# Changes to a minibinder against a Streptomyces universal stress protein

The target is a universal stress protein from Streptomyces.

Target sequence: MTANMSLPSAPRVPRVLVGINGSPGSRTALRVAVAEAFLREVELWAVTAWTVPDGLAASRRAAPDPLMARQCQNMADETLMGVLDGALGNTHPGVPLRSVLVRGAPGHSLVDLADHEGDLLVVGSGSRSALRRLFPGPVARYCLSHASCPVLAVPPSPLEAELKSLRRRNALRFRRRVVP

Starting binder sequence: MYEKIREFIKKALENGIDKEKALKEFKKFLKENGFSEDEQYIFLDILEIAFDAYVAYTPNYRFKFRR

Modelled complex:
């Protein structure tokens, strides 16, 4: 809480922030964000927004169920950690890395967090295999319309590039258990 | 250590050598300088992304890594 209090508007060091939601594009977006942060020599923020969906909320007569909220938060944390582990394993990415869980709508939460024009916000542009066939998904569209900093919308990887990325990650996972 | 990696990437992009040659030379550089295999895979991915350059709405953030 004290660490999160608003500070005076002083010049702030730029960051790269990436939205992680477990979608097919999250791994590609994260890889791009790692490269951008490394080359820019800035801190990387990996951000997952989470909510308790209405179908999981307590009845209209009861207070919100704290156990359900904790379960939703834990699922979001597992998603974030899984995407980070898949991309990096035990390897340091050459820049400071911060993982962040934010309760709230994904687009709104990301835009609020990326609050300086020196930031770079990286998001996946949407899934091509699900409900989004032709254009960016709602999170990417929201960020592109509302962010006060540059937004990099990363399309889903072509199949060949995705297979190459999977082979690379699998090699990292196999090598994780071998001490150098 | 990371500074050597950044300097290699910067030179490869500035010198305009082709992507496949740059990746091959970078892998050799990483091995010869004692980087772990895990580090090699991460930093090869970074070099590949730098060559492929993703474009967003604000182009000036990436101009020094674009062709």
């Amino acid at each position: 809480m004290t660490a999160n209090m608003s500070l005076p508007s002083a010049p702030r060091v730029p960051r790269v922030l990436v939205g992680i939601n477990g979608s097919p594009g999250s791994r590609t977006a994260l890889r791009v964000a790692v490269a951008e942060a490394f080359l820019r020599e800035v801190e990387l923020w990996a951000v997952t927004a989470w909510t308790v969906p209405d179908g999981l909320a307590a009845s209209r007569r009861a207070a919100p169920d704290p156990l359900m909220a904790r379960q939703c938060q834990n699922m979001a944390d597992e998603t974030l950690m899984g995407v980070l582990d898949g991309a990096l394993g035990n390897t340091h990415p050459g820049v400071p890395l911060r993982s962040v869980l934010v309760r709230g709508a994904p687009g709104h939460s990301l835009v609020d967090l990326a609050d300086h024009e020196g930031d770079l916000l990286v998001v996946g542009s949407g899934s091509r295999s699900a409900l989004r066939r032709l254009f960016p998904g709602p999170v990417a569209r929201y960020c592109l319309s509302h962010a006060s900093c540059p937004v990099l919308a990363v399309p889903p990887s072509p199949l060949e590039a995705e297979l190459k990325s999977l082979r690379r990650r699998n090699a990292l996972r196999f090598r994780r258990r071998v001490v150098p | 250590m990371y500074e050597k990696i950044r300097e290699f990437i910067k030179k490869a992009l500035e010198n305009g050598i082709d992507k496949e040659k740059a990746l091959k030379e970078f892998k050799k550089f990483l091995k010869e300088n004692g980087f772990s295999e895990d580090e090699q895979y991460i930093f090869l991915d970074i070099l590949e992304i730098a060559f492929d350059a993703y474009v967003a709405y604000t182009p000036n953030y990436r101009f020094k890594f674009r062709r």

All structures and outcomes here are computed predictions, without experimental confirmation.

## 1. R6M + Y54I

R6, in the binder's first helix, forms a salt bridge with target E41 and hydrogen-bonds to the backbone of target F38 and G94. Y54, in the third helix, has no regular contact.

This candidate is predicted to bind far less tightly than the baseline, which is still the starting design. No reliable pose emerges. Methionine lacks arginine's charge and hydrogen-bond donors, a likely cause, though Y54I may contribute.

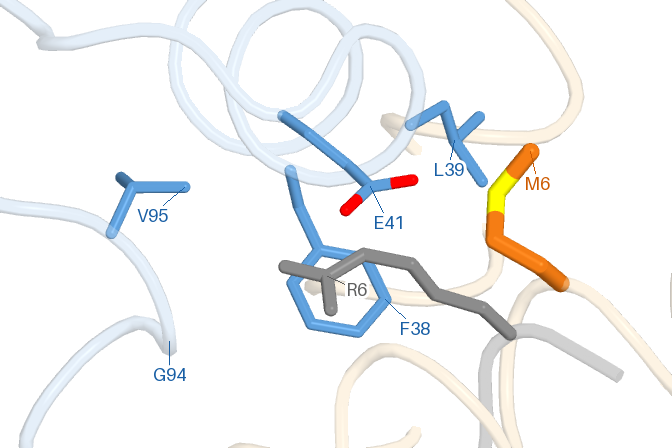
R6M overlaid on the baseline pose near target F38, E41 and G94, with the old side chain gray, the new one orange and target residues blue. Each close-up shows one of several predicted models, with close polar atoms joined by dashes; the description keeps to bonds found in a majority of the models.

## 2. R6M + Y41E + F43K + V55W

R6M returns with three third-helix changes. Y41 rests on target R168 and A171, F43 lies against target F38 and P93, and V55 has no steady partner.

The candidate is predicted to engage the target much more weakly than the baseline, with no dependable pose. Losing R6 while replacing two packing rings with charges offers several explanations that cannot be separated.

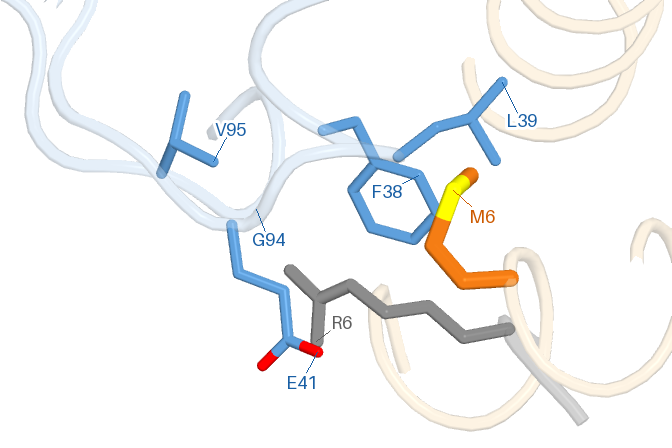
R6M overlaid on the baseline pose beside target F38, E41 and G94.

## 3. F29L + I42L

F29, in the binder's second helix, makes no lasting target contact. I42, in the third, packs against target L88 and T91.

Swapping in these leucines is expected to give a stronger binder, and the candidate becomes the baseline. The pose shifts, and L42 meets target L88 and P93. Binder R6 gains contact with target L39 but loses its hydrogen bond to G94. Leucine branches farther from the backbone and may fit this nonpolar patch better, although L29 could help indirectly through the fold.

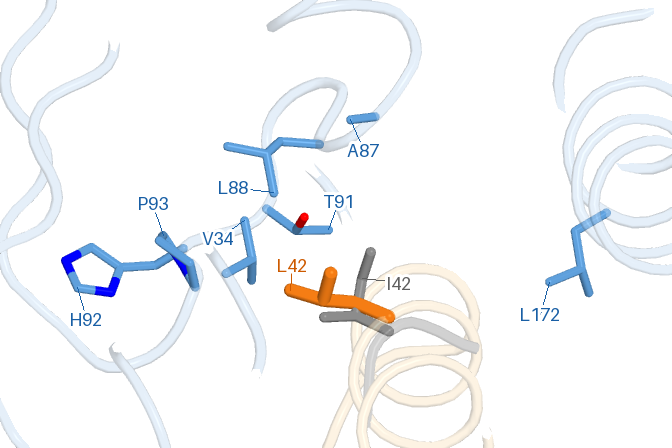
I42L beside target L88, T91 and P93.

## 4. E39D + I46M + E48L + F65E

In the third helix, E39 rests on target T91, I46 covers V34, A35 and F38, and E48 forms salt bridges with K164 and R168. Binder F65, in a strand near the C-terminus, grazes target E36.

The predicted effect is to weaken binding greatly. In the shifted pose, M46 trades target V34 for P93, D39 and L48 only brush the target, and E65 has no steady partner. Binder L42 also leaves target L88. Lost salt bridges and disturbed nonpolar packing probably both matter.

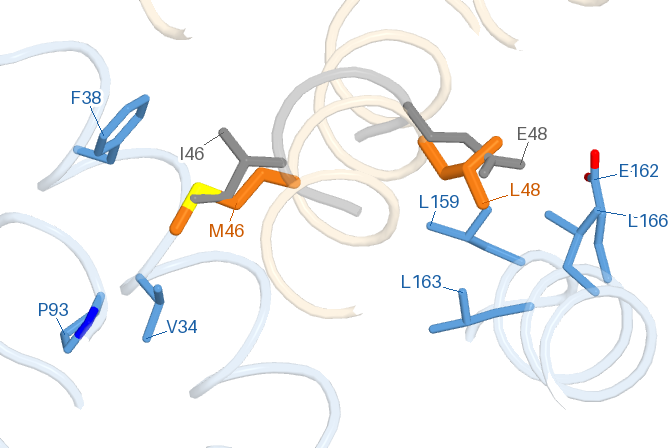
I46M and E48L with target V34, F38, P93, L159, E162 and L166.

## 5. I46N + P59G

I46 sits on the target helix bearing V34, A35 and F38. P59 lies in a binder loop without a regular target contact.

With this pair, the binder is expected to bind much less tightly than the baseline, and the model cannot place it reliably. Asparagine's polar amide seems ill suited to such a hydrophobic surface, though the glycine's effect is not isolated.

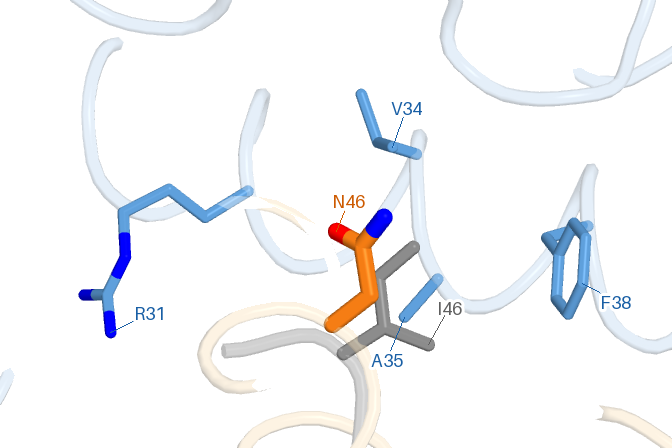
I46N overlaid on the baseline pose near target V34, A35 and F38.

## 6. R6E + E37Q + F43Y + F65L

Binder R6 pairs with target E41, and F43 packs against target F38 and P93. Binder E37 skims target L172 and R176, as F65 does E36.

Modelled engagement is far weaker than the baseline's, with no settled pose. R6E would turn attraction to target E41 into repulsion, and F43Y adds a hydroxyl at a nonpolar contact. Either could be responsible.

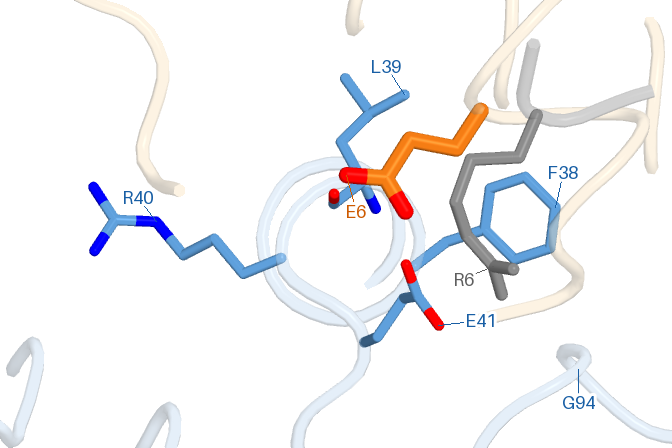
R6E overlaid on the baseline pose beside target F38, R40 and E41.

## 7. Y2H + F65I

Y2, at the start of the first helix, lies against target F38 and G94. F65 has only its light contact with target E36.

These changes are expected to leave a weaker binder. H2 keeps the tyrosine's partners, while I65 brushes target E36, R40 and L152. As the pose shifts, binder K10 gains a salt bridge with target E41 and binder I9 loses contact with F38. This mixed exchange does not clearly explain the decline.

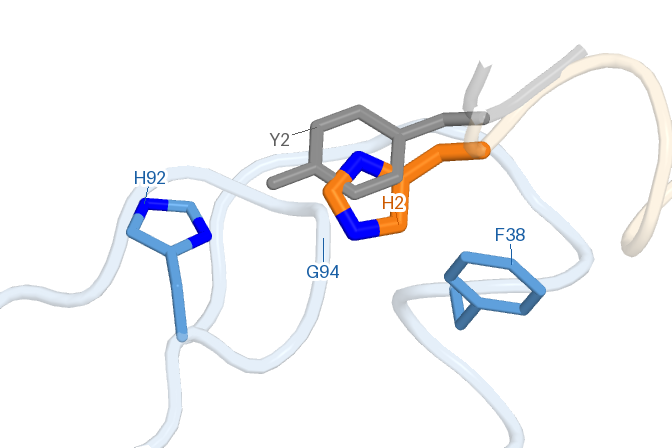
Y2H beside target F38, H92 and G94.

## 8. I5V + F43E

I5 and F43 converge on target F38 from the binder's first and third helices, and F43 also touches P93.

The computed effect on binding is a large loss, and no credible pose remains. Valine shortens one contact, while glutamate would put a charge against nonpolar rings, probably the costlier change.

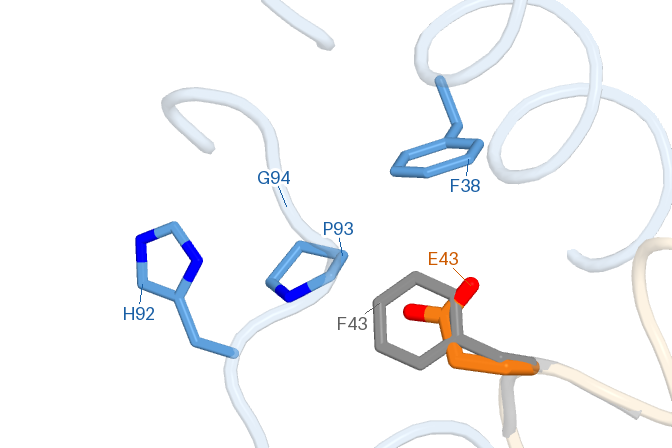
F43E overlaid on the baseline pose near target F38 and P93.

## 9. E20Q + F43L

E20, in the second helix, only just reaches target K164. F43 presses against target F38 and P93.

The candidate is predicted to bind far less tightly than the baseline, and its placement is uncertain. Because E20 contributes so little contact, suspicion falls on F43L. Leucine is hydrophobic but may not reproduce the ring's reach and flat face.

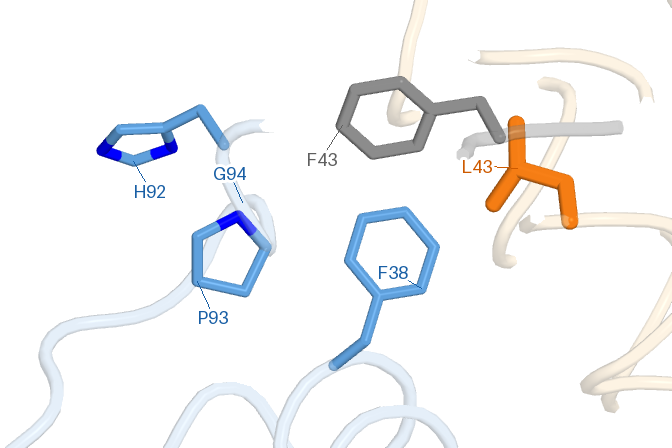
F43L with target F38, P93 and G94.

## 10. E20F + D38E

E20 has only its marginal contact with target K164. Binder D38, in the third helix, rests on target T91 and forms a salt bridge with R176.

This candidate is predicted to engage the target less strongly than the baseline. F20 finds no steady partner in the shifted pose. E38 keeps target T91 and hydrogen-bonds to the backbone of N90, but the salt bridge is gone. The longer side chain may misplace the charge.

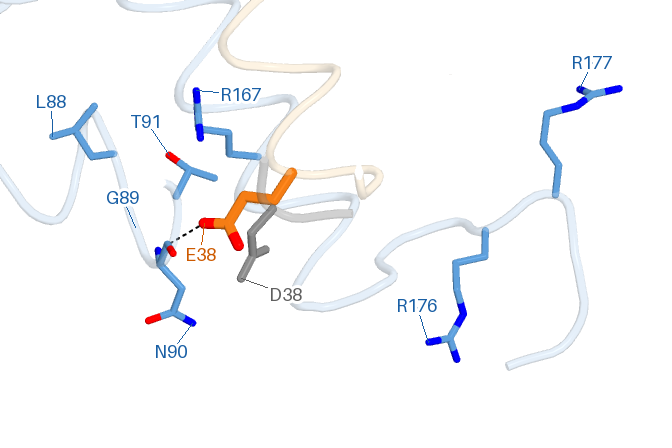
D38E among target N90, T91 and R176.

## 11. I9L + F43I

I9, in the first helix, touches target F38 and L39, while F43 covers target F38 and P93.

Swapping in this pair is expected to give a much weaker binder, with no trustworthy pose. Both changes preserve hydrophobicity, so shape probably matters around target F38. Position 43 is again suspect, though I9L may share the cost.

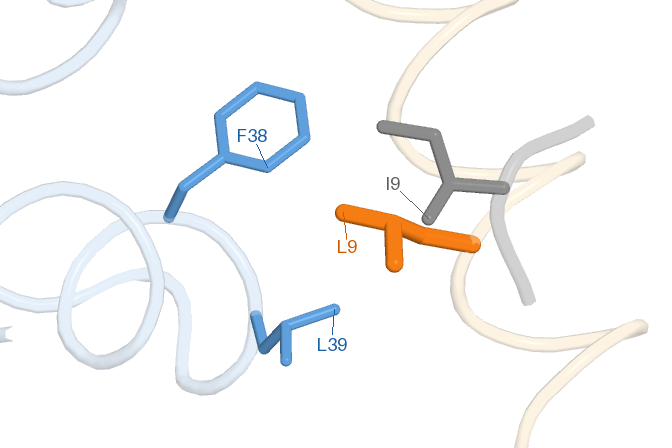
I9L beside target F38 and L39.

## 12. Y2I + Y41E

Y2 lies against target F38 and G94. Binder Y41 rests on R168, R169 and L172 near the target's C-terminus.

The modelled effect is to weaken binding sharply. The pose moves, I2 retains only target F38, and the binder's new glutamate makes no lasting contact despite the arginines nearby. A salt bridge from binder K10 to target E41 does not compensate. Those arginines may serve better as a packing surface for a ring than as charge partners.

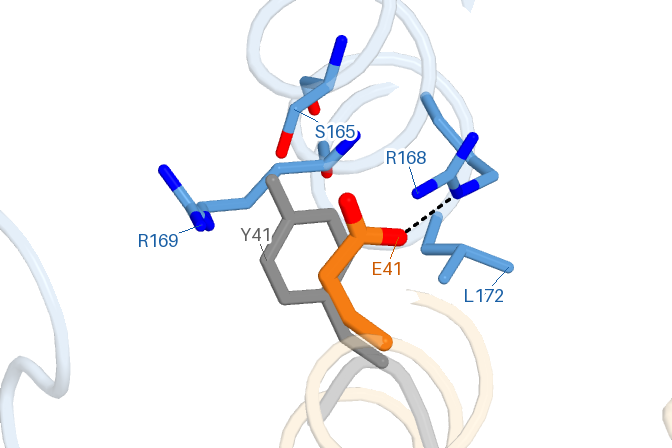
Y41E near target R168, R169 and L172.

## 13. Y2W + R67E

Y2 contacts target F38 and G94, whereas R67, the binder's last residue, has no regular partner.

This candidate is expected to bind much less tightly than the baseline. The pose shifts, yet W2 keeps both partners and E67 remains without one. The contacts do not show whether the larger ring or the reversed charge is responsible.

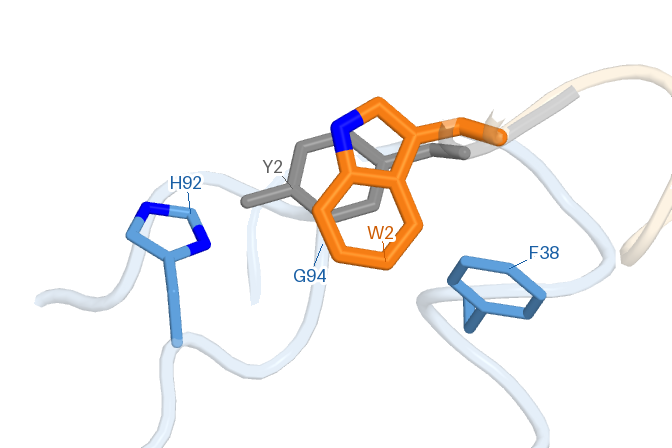
Y2W beside target F38, H92 and G94.

## 14. L42F + E48K

L42 packs against target L88 and P93, and E48 forms salt bridges with target K164 and R168.

Predicted engagement is weaker than the baseline's. F42 adds contacts with target V34 and T91, but the pose shifts, binder I46 loses target F38, and K48 has no steady partner. The ring may crowd its neighbors, and lysine cannot replace an acid opposite basic residues.

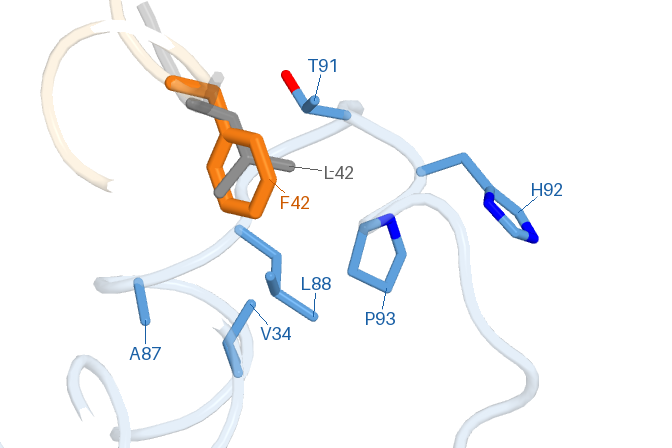
L42F among target V34, L88, T91 and P93.

## 15. Y2V + L42A

Both residues meet the same target loop, Y2 at G94 and L42 at P93. They also touch target F38 and L88, respectively.

These changes are expected to leave a far weaker binder, and the model finds no convincing pose. Shrinking both side chains probably leaves too little surface to hold the loop.

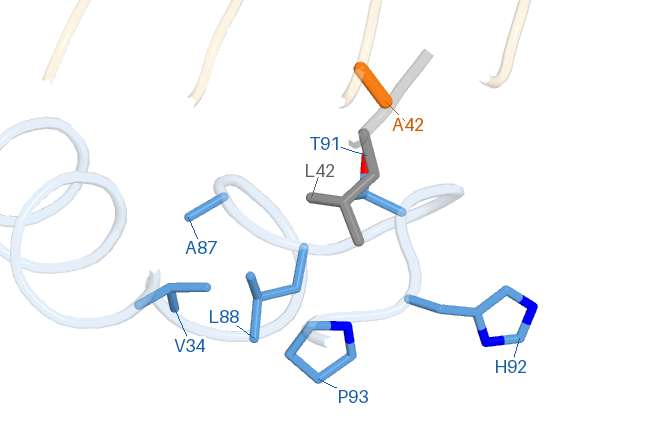
L42A with target L88, T91 and P93.

## 16. Y2H + E3K + I5V + Y41D

Y2 and I5 touch target F38, and binder E3 sits near the like-charged target E41. Binder Y41 lies along target R168, R169 and L172.

The computed effect is a large loss of binding, without a reliable pose. E3K should relieve repulsion, but any benefit may be outweighed by reduced packing at positions 5 and 41.

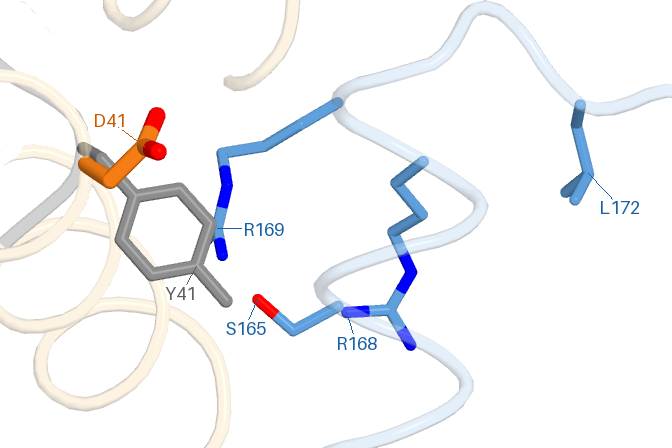
Y41D near target R168, R169 and L172.

## 17. L23K + F65W

L23, in the second helix, has no steady target contact, and F65 merely grazes target E36.

This candidate is predicted to bind more tightly than the baseline, and both changes are carried forward. The pose shifts and binder I9 loses target F38, but neither K23 nor W65 gains a regular partner. The contacts leave the improvement unexplained.

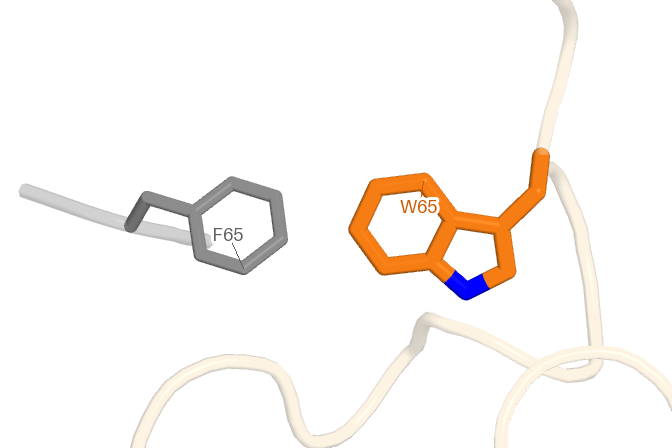
F65W with the earlier binder overlaid on the new pose and no target residue near enough to draw.

## 18. Y2H + A53L + P59G + W65I

Y2 lies against target F38 and G94. A53 in the third helix, P59 in the following loop and W65 in the strand all lack steady target contacts.

The candidate is predicted to engage the target more strongly than the baseline and replaces it. H2 keeps both partners, while G59 has none. In the shifted pose, L53 reaches target V32 and E36, I65 packs against target L152, and binder R66 forms a backbone hydrogen bond with target V151.

Leucine plausibly extends the helix's packing, and a flexible glycine may let the binder's tail settle along the target's strand. H2, G59 and I65 all appear in earlier candidates predicted to be weaker, so their value may depend on context, and no single change can take the credit.

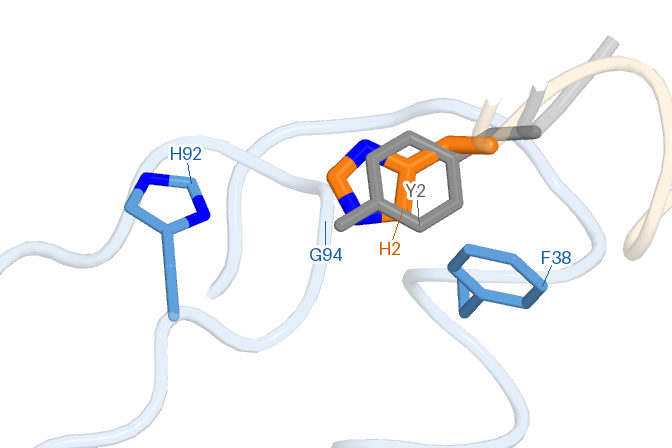
Y2H beside target F38, H92 and G94.

## What the target favors

The best design is candidate 18, which differs from the start by Y2H + L23K + F29L + I42L + A53L + P59G + F65I. Its interface is modelled with confidence, and its predicted binding is far stronger than the starting design's.

Final binder sequence: MHEKIREFIKKALENGIDKEKAKKEFKKLLKENGFSEDEQYLFLDILEIAFDLYVAYTGNYRFKIRR

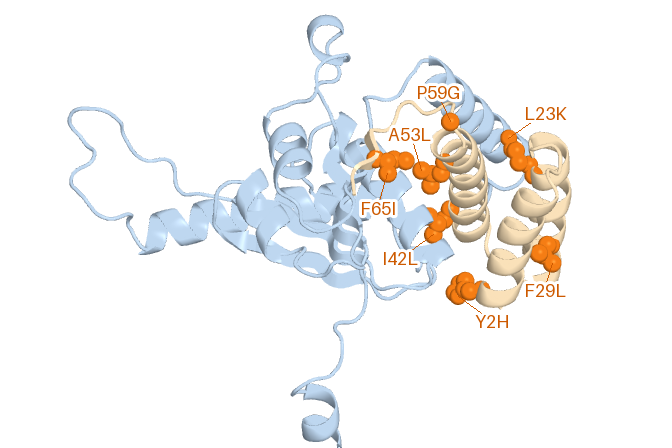
The final complex, with the target pale blue, the binder pale orange and side chains that differ from the start as orange spheres.

The predictions favor close nonpolar packing around target F38 and the neighboring helix and loop. Binder I5, F43 and I46 meet F38, alongside a modest ring, histidine or tyrosine, at position 2. Binder I9 covers target L39, L42 fits against L88 and P93, and I49 and L53 extend the contact to V32. Every candidate that replaces F43 fares far worse, although each carries other changes too.

Around this patch, the models favor basic residues at binder positions 6 and 10, facing target E41, and an acid at 45, facing R31. Binder Y41 supplies a ring against target R168 and L172. In the tail, nonpolar F63 and I65 cover target L152, while the backbone of K64 and R66 pairs with target A153 and V151.

The predictions argue against losing the positive charge at binder position 6, putting acids at 41, placing polar groups at 43 or 46, and making 42 much smaller or larger. Since these changes are all tested in combination, each preference remains an inference.